The binder covers a surface of transcription elongation factor GreA where exposed hydrophobic loops and short strands lie beside helices rich in charged side chains. It is a helical minibinder of 64 residues.

Target sequence: MAEKTYPMTLEEKEKLEKELEELKLVRRPEVVERIKIARSYGDLSENSEYEAAKDEQAFVEGQISSLETKIRYAEIVNSDAVAQDEVAIGKTVTIQEIGEDEEEVYIIVGSAGADAFAGKVSNESPIGQALIGKKTGDTATIETPVGSYDVKILKVEKTA

Starting binder sequence: MREELIEYIKNSGYPYLKEVLERFGDDPDAIEGMMMIVDANSDEERDKQGKRLLEMMEEKEANQ

Computed backbone of the complex, before any changes:
């Protein structure tokens, strides 16, 4: 039996529930229709659109299963329970790699809320694991599968 | 390192990131996107973001 919980804010859980609903009510039916249209083009063994539609179906079903698990085992956390300058889920963190001039801003989220392109880093990611528990002024080493680098934490604030 | 990222993706179980690498590996935006995905996500979430990156790169190509 799985004992893993998924820490997240209440707002993050609500977003996951909405995403799950859209996958079930919108995306799943869309991909079924896409498969039906692709079948109308003839020989299915050589039909690249049919293969793409089947791949999308598998992806959608996998996402549904993943979201159902995370919602079922969600552990609601409150960022107000930690110090204002402490990195935790629900905080926005500004960091600077040692030796670089540019600053990066990341929103710390639960594993299900990650979105690299919106600056949302998972608490279980290389960035999240290095930063959670640290405070403004600390340095941290971010260890990734492809290398490591040191950063300084410039600012921690509650995510608006 | 770019070379280390490429080797990691090639040996991964991330089909969408592999496709991004195969089709868009010469595009610096794709390289940056794949690095961001690795750094910002747990293993469980990386390929979900890989599908998004693939779609973004396809949109970029279509707007050329």
């Amino acid at each position: 039996m799985a004992e893993k919980t998924y820490p997240m804010t209440l707002e993050e859980k609500e977003k996951l529930e909405k995403e799950l609903e859209e996958l079930k009510l919108v995306r799943r039916p869309e991909v079924v229709e896409r498969i039906k249209i692709a079948r109308s083009y003839g020989d299915l063994s050589e039909n690249s659109e049919y293969e793409a539609a089947k791949d999308e179906q598998a992806f959608v079903e996998g996402q549904i299963s993943s979201l159902e698990t995370k919602i079922r085992y969600a552990e609601i956390v409150n960022s107000d329970a930690v110090a204002q300058d402490e990195v935790a889920i629900g905080k926005t963190v500004t960091i600077q790699e040692i030796g670089e001039d540019e600053e990066e801003v990341y929103i710390i989220v639960g594993s299900a809320g990650a979105d690299a392109f919106a600056g949302k880093v998972s608490n279980e990611s290389p960035i999240g694991q290095a930063l959670i528990g640290k405070k403004t002024g600390d340095t941290a080493t971010i260890e990734t599968p492809v290398g490591s680098y040191d950063v300084k934490i410039l600012k921690v604030e509650k995510t608006a | 390192m770019r070379e280390e990222l490429i080797e990691y993706i090639k040996n991964s179980g991330y089909p969408y990131l592999k496709e991004v690498l195969e089709r868009f590996g010469d595009d610096p935006d794709a390289i940056e996107g794949m690095m961001m995905i690795v750094d910002a996500n747990s293993d469980e979430e990386r390929d979900k973001q890989g599908k998004r990156l693939l779609e973004m790169m396809e949109e970029k190509e279509a707007n050329q």

All structures and effects on binding described here are inferred by computation, not observed in experiments. At the start, the binder's first helix rests on target P145 and V146, its third runs from target F117 to I127, and its fourth forms salt bridges with target E19, E56, K70 and D115. Each variant is made from the parent, the best binder so far, and compared with it.

What does D39L do in the binder's third helix? Predicted affinity increases, and the variant becomes the parent. Leucine keeps the aspartate's packing and backbone hydrogen bond with target I127, and adds packing on T144 and a backbone hydrogen bond to S125. A nonpolar side chain probably suits this partly hydrophobic spot better than a charge, even though binder M36 and K48 lose some packing.

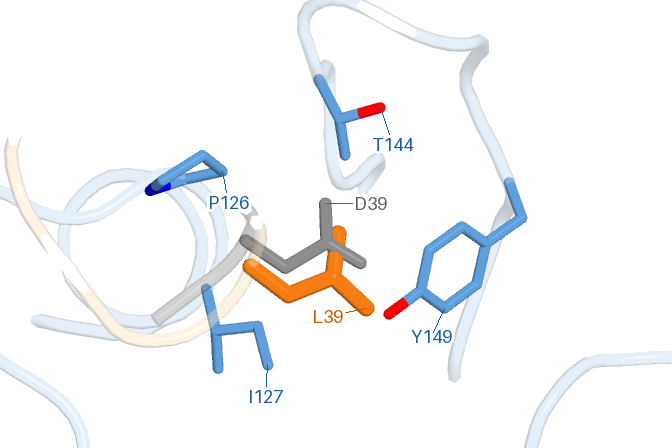
D39L is shown with the old side chain in gray, the new one in orange, and target P126, I127, T144 and Y149 in blue. Here and below, any dashes link polar atoms that lie close in one sampled model; some don't hold up in repeat predictions, and the text doesn't count them.

How do S42A, in the loop after the third helix, and K51R, in the fourth helix, fare together? The modelled interface improves, and both are carried forward. Alanine lies against target E124 as serine does. The parent's K51 rests on target F59, while arginine also restores the salt bridge to E56, despite nearing the positive R27. That bridge may help, but neither mutation is tested alone.

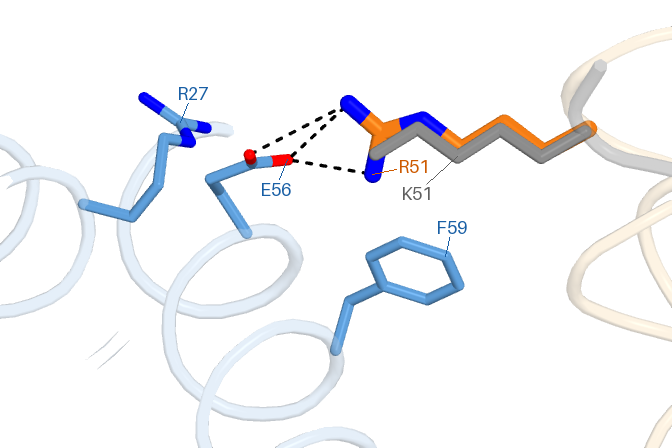
K51R is shown with target R27, E56 and F59.

What happens with N41Y in the same loop? It is predicted to impair binding and is dropped. Asparagine only grazes the target, whereas tyrosine lies against target A114, D115 and A116 and hydrogen-bonds to the A116 backbone. Elsewhere, binder M36 regains packing and binder L53 loses contact with target F117. The ring may disturb the neighboring fit, though the contacts give no clear explanation.

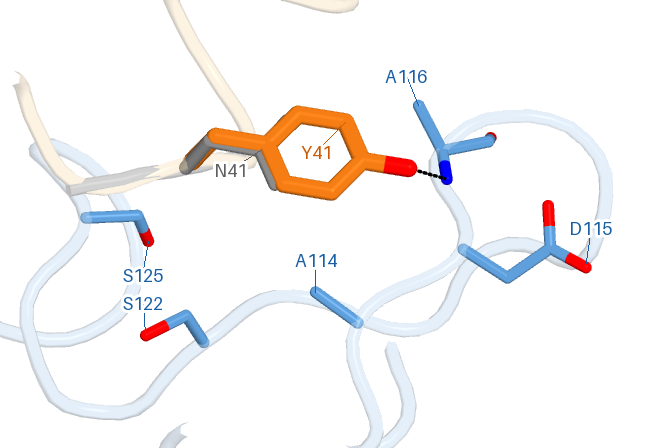
N41Y appears beside target A114, D115, A116, S122 and S125.

How does L39N compare with the parent? It is inferior by the score, so leucine stays. Asparagine still touches target I127 and T144 and keeps the backbone bond to I127, but the bond to S125 disappears. Since the two side chains are similar in size, the amide's polarity is a plausible cause.

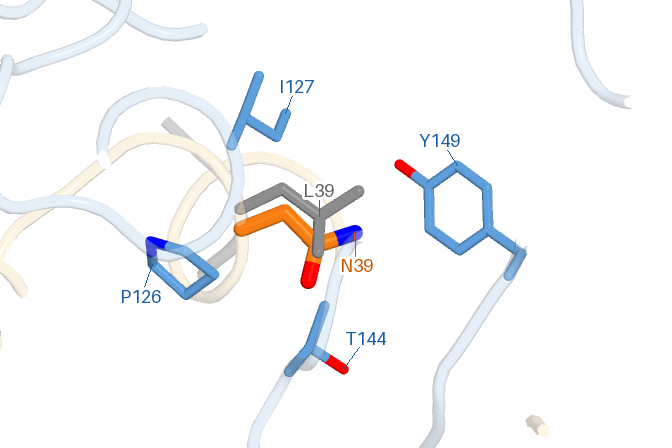
L39N is drawn among target P126, I127, T144 and Y149.

What comes of Y16W in the second helix? Predicted affinity is about the same, and the parent is retained. Tyrosine only brushes target F59 in the parent, while the larger tryptophan packs against it. Extra aromatic contact here seems to offer little.

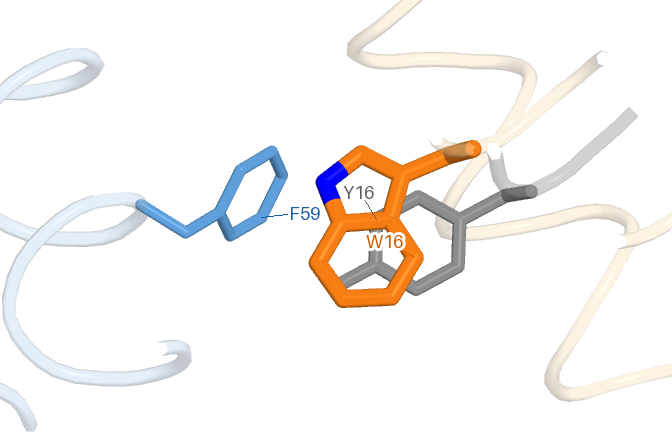
Y16W is shown next to target F59.

What is the effect of shortening an acid in the fourth helix with E45D? The variant is more likely to bind, by the model, and becomes the parent. Both acids form a salt bridge with target K70, but binder Q49 now gains a hydrogen bond to the backbone of target A116. The shorter side chain may let the helix settle more favorably while keeping the charge pair.

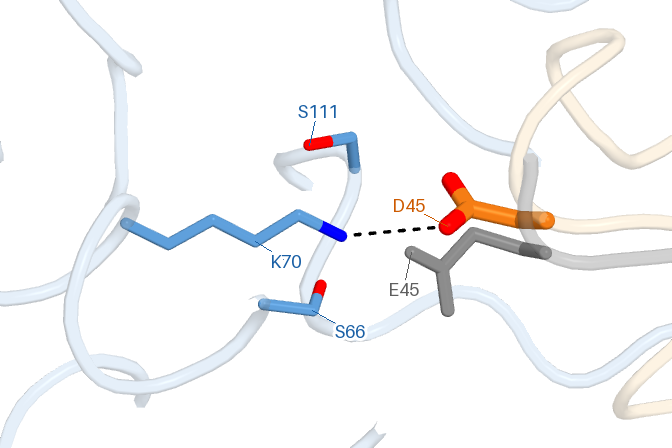
E45D appears with target S66, K70 and S111.

How does N41Y behave in this new parent? The modelled interface deteriorates again, and asparagine stays. Tyrosine makes the same contacts with target A114 through A116, but binder I37 and R52 come away from target F117, and binder Q49 loses its bond to target A116. In both backgrounds, filling this spot appears to cost packing on F117.

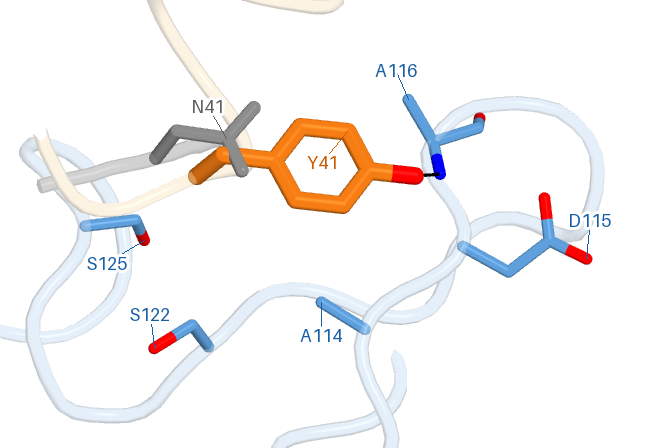
N41Y is drawn with target A114, D115, A116, S122 and S125.

What does G33F change in the third helix? The variant is roughly level with the parent by the score and is not kept. Glycine scarcely reaches target F117, whereas phenylalanine rests against it, and binder Q49 gains contact with target D115. Binder I37 loses its own contact with F117, however, so one interaction may simply replace another.

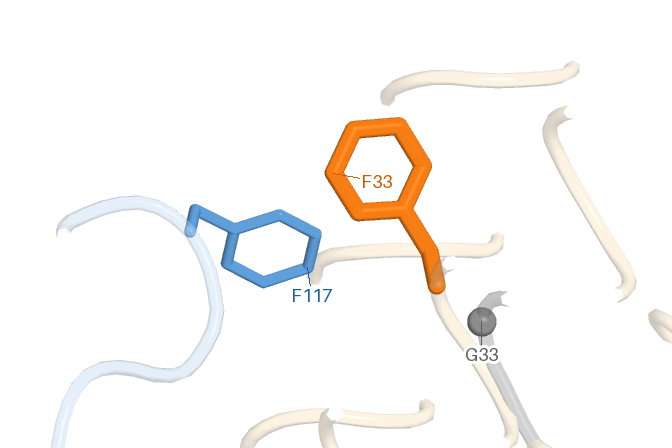
G33F is shown beside target F117.

What follows from pairing M1H, at the binder's N-terminus, with A40D in the third helix? Predicted affinity decreases sharply, and both are discarded. In the parent, M1 touches target V146 and G147, while A40 sits against target A116 and V121 and shares a backbone hydrogen bond with S122. The variant cannot be placed reliably on the target, so its contacts are unknown. Burying a charge at position 40 could be costly, but the histidine may also contribute.

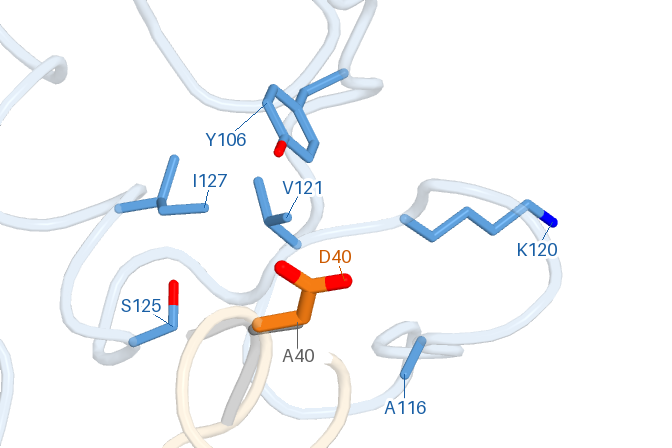
A40D is drawn with target Y106, A116, K120, V121, S125 and I127.

How does the loop reversion A42S fare alongside K48F in the fourth helix? The pair is predicted to impair binding, and the parent stands. Serine keeps the contact with target E124. Phenylalanine removes a positive charge near target K70 and spreads over F59, G62, Q63 and S66, while binder Q49 loses its bond to target A116. The added packing looks favorable, and the contacts do not reveal which mutation is responsible.

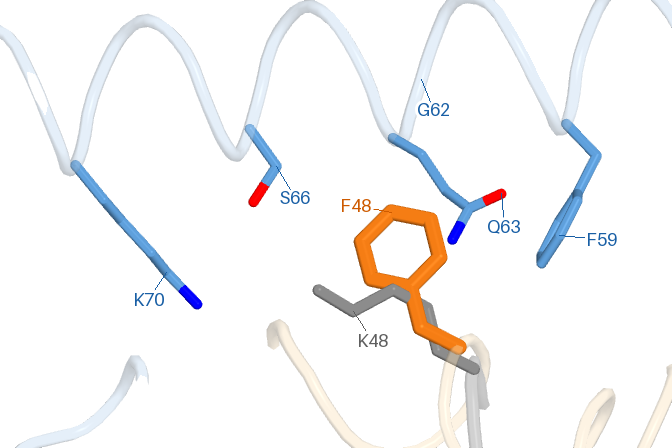
K48F appears with target F59, G62, Q63, S66 and K70.

What does A40L do on its own? By the model, this variant is less likely to bind, and it is set aside. Leucine keeps alanine's contacts with target A116, V121 and S122 and also reaches Y106 and G119. These contacts do not explain the decline, although the branched side chain may fit awkwardly.

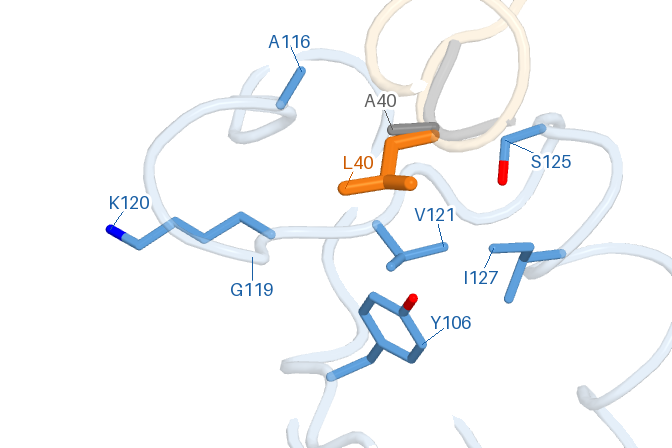
A40L is shown among target Y106, A116, G119, K120 and V121.

What happens when L39D restores the starting residue? Predicted affinity decreases, so leucine remains. Aspartate holds on to target I127 but gives up the packing on T144 and the hydrogen bond to S125. Binder M36 regains target F117, apparently without making up the difference. This supports a preference for a nonpolar side chain at position 39.

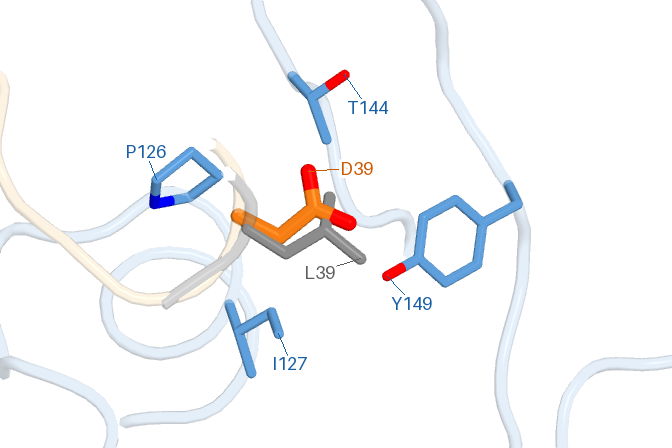
L39D appears beside target P126, I127, T144 and Y149.

How do A40M and the reversion D45E work together? The modelled interface is about as good as before, and the parent is unchanged. Methionine adds target Y106 and G119 to alanine's contacts, while glutamate keeps the salt bridge to target K70. Given the earlier advantage of aspartate, a gain at position 40 may be offsetting a loss at 45, but this is indirect evidence.

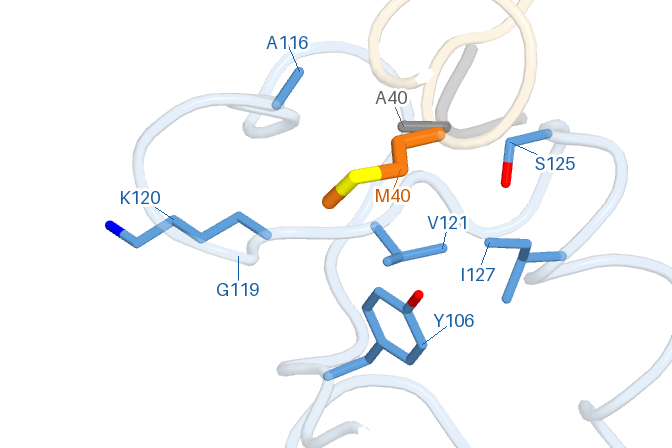
A40M is drawn with target Y106, A116, G119, K120 and V121.

What results from the aromatic mutations M1F and L39W? The variant is far inferior by the score, and neither is kept. Both new rings reach target Y149. Tryptophan retains contact with target I127 and T144 and hydrogen-bonds to the latter, but the bond to S125 is lost. Binder M35 also leaves target V146, and binder Q49 loses its bond to target A116. Tryptophan may be too bulky here, although its effect cannot be separated from that of M1F.

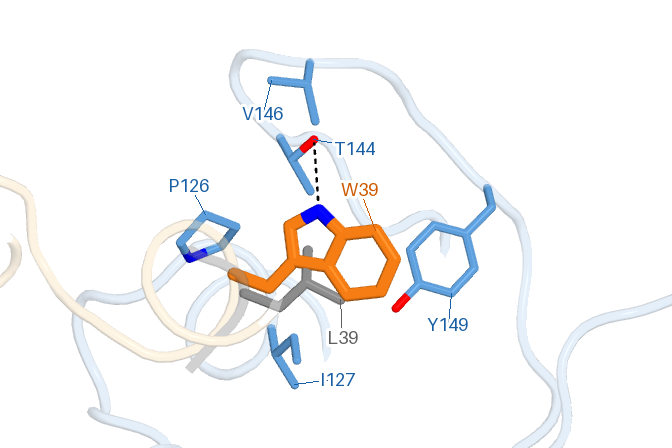
L39W is shown with target P126, I127, T144, V146 and Y149.

What about A40M combined with L5Y in the first helix? This pair is predicted to improve binding, and both mutations enter the parent. Tyrosine lies on target V146 as leucine does, while binder M1 and M35 lose contact with that residue. Methionine keeps alanine's contacts and extends to target Y106, G119 and K120. Its flexible, unbranched chain may fit where leucine at position 40 does not, but the credit belongs to the pair.

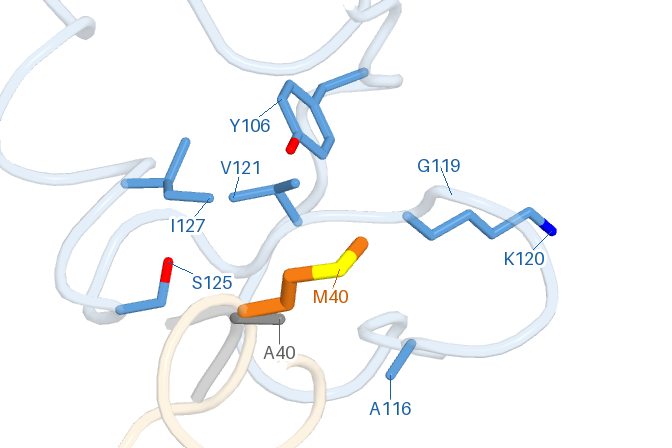
A40M, here paired with L5Y, appears among target Y106, A116, G119, K120 and V121.

How does the binder respond to D45V? The modelled interface deteriorates greatly, and aspartate is retained. Valine cannot form the salt bridge and only skims target K70 and S111, while binder M40 loses contact with target K120. Since both acids tried here pair with K70, losing the negative charge is the likely cause.

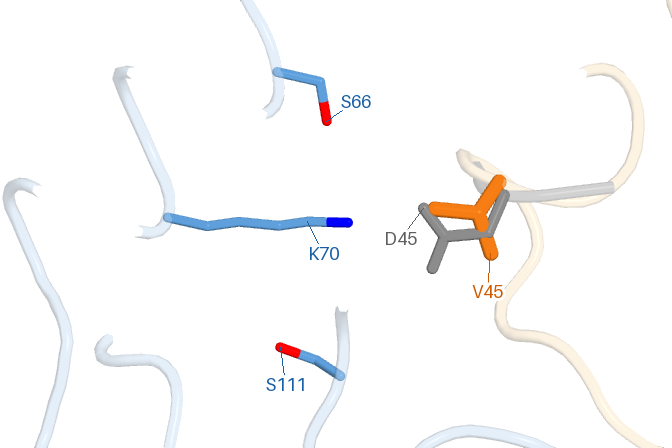
D45V is drawn beside target S66, K70 and S111.

What difference does R52K make in the fourth helix? Predicted affinity hardly moves, and arginine stays. Lysine reproduces both the salt bridge to target D115 and the packing against F117. Either long, positively charged side chain seems able to do this job.

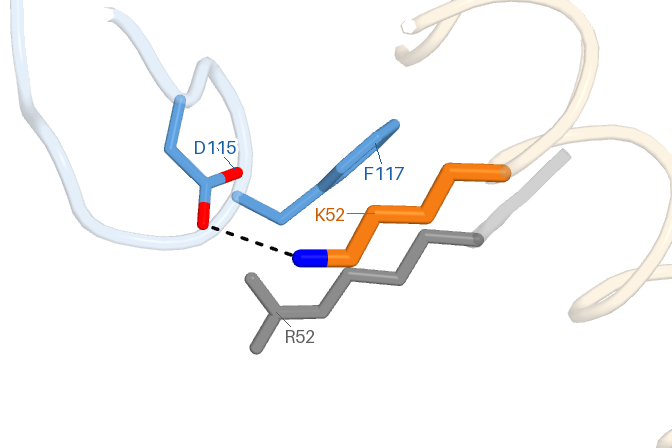
R52K is shown with target D115 and F117.

What do Y5S in the first helix and L53V in the fourth do together? They make binding much less likely, by the model, and are rejected. Serine hardly reaches target V146, where tyrosine packs, while valine still touches target F117. Binder I37, M40 and Q49 also lose interactions with target F117, K120 and A116, respectively. Smaller side chains may loosen the interface broadly, but each mutation's share is unknown.

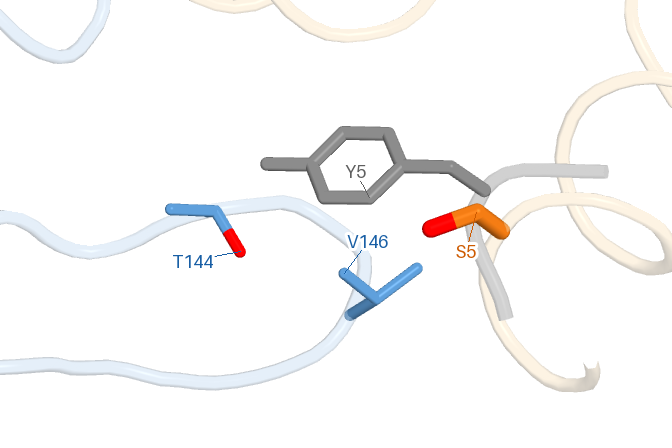
Y5S appears next to target T144 and V146.

What does removing a hydroxyl group with Y8F do in the first helix? The variant is comparable to the parent by the score, so tyrosine remains. Both rings rest on target P145 and V146, which suggests that the hydroxyl adds little.

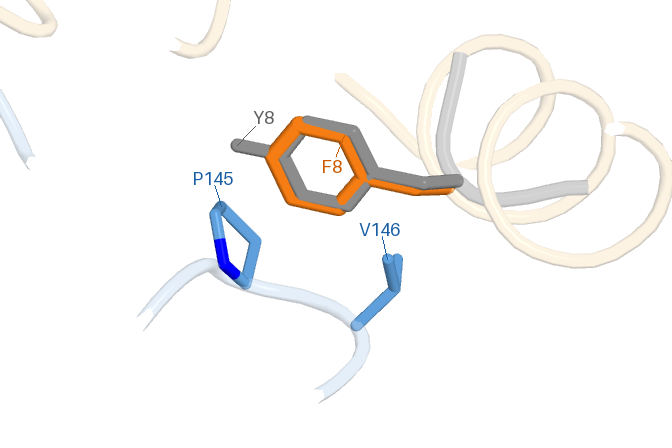
Y8F is drawn with target P145 and V146.

The best design overall is the variant that introduces L5Y and A40M, which also inherits D39L, S42A, E45D and K51R. It is far superior to the start by the score, and its interface is predicted with confidence.

Final binder sequence: MREEYIEYIKNSGYPYLKEVLERFGDDPDAIEGMMMIVLMNADEDRDKQGRRLLEMMEEKEANQ

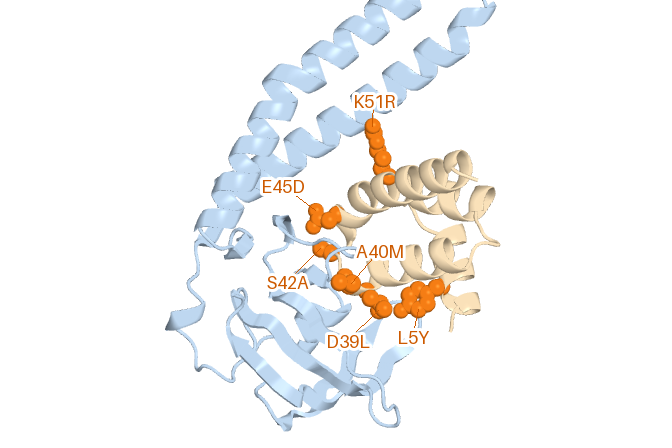
The final complex shows the target in pale blue and the binder in pale orange, with side chains that differ from the start as orange spheres.

The predictions favor a binder whose third helix combines backbone hydrogen bonds to target S122, S125 and I127 with well-fitted nonpolar side chains. Binder position 39 does best with leucine against target I127 and T144. Position 40 accepts alanine or methionine against target A116 and V121, with methionine favored in company with Y5. In the first helix, that tyrosine and an aromatic ring at position 8 cover the target loop at P145 and V146. Binder I37, Q49, R52, L53 and M56 surround target F117.

Along the fourth helix, the predictions favor complementary charges: an acid at position 45, preferably aspartate, for target K70, and arginine or lysine at 52 for target D115. Arginine at 51, facing target E56 and F59, is supported together with alanine at 42.

The predictions argue against aspartate or asparagine at 39, leucine at 40, tyrosine at 41 and loss of the acid at 45. Evidence from paired mutations also counsels caution with tryptophan at 39, aspartate at 40, phenylalanine at 48 and smaller residues at 5 and 53. Added contact alone is a poor guide to predicted affinity for this surface, which appears to favor side chains that fit without disturbing their neighbors.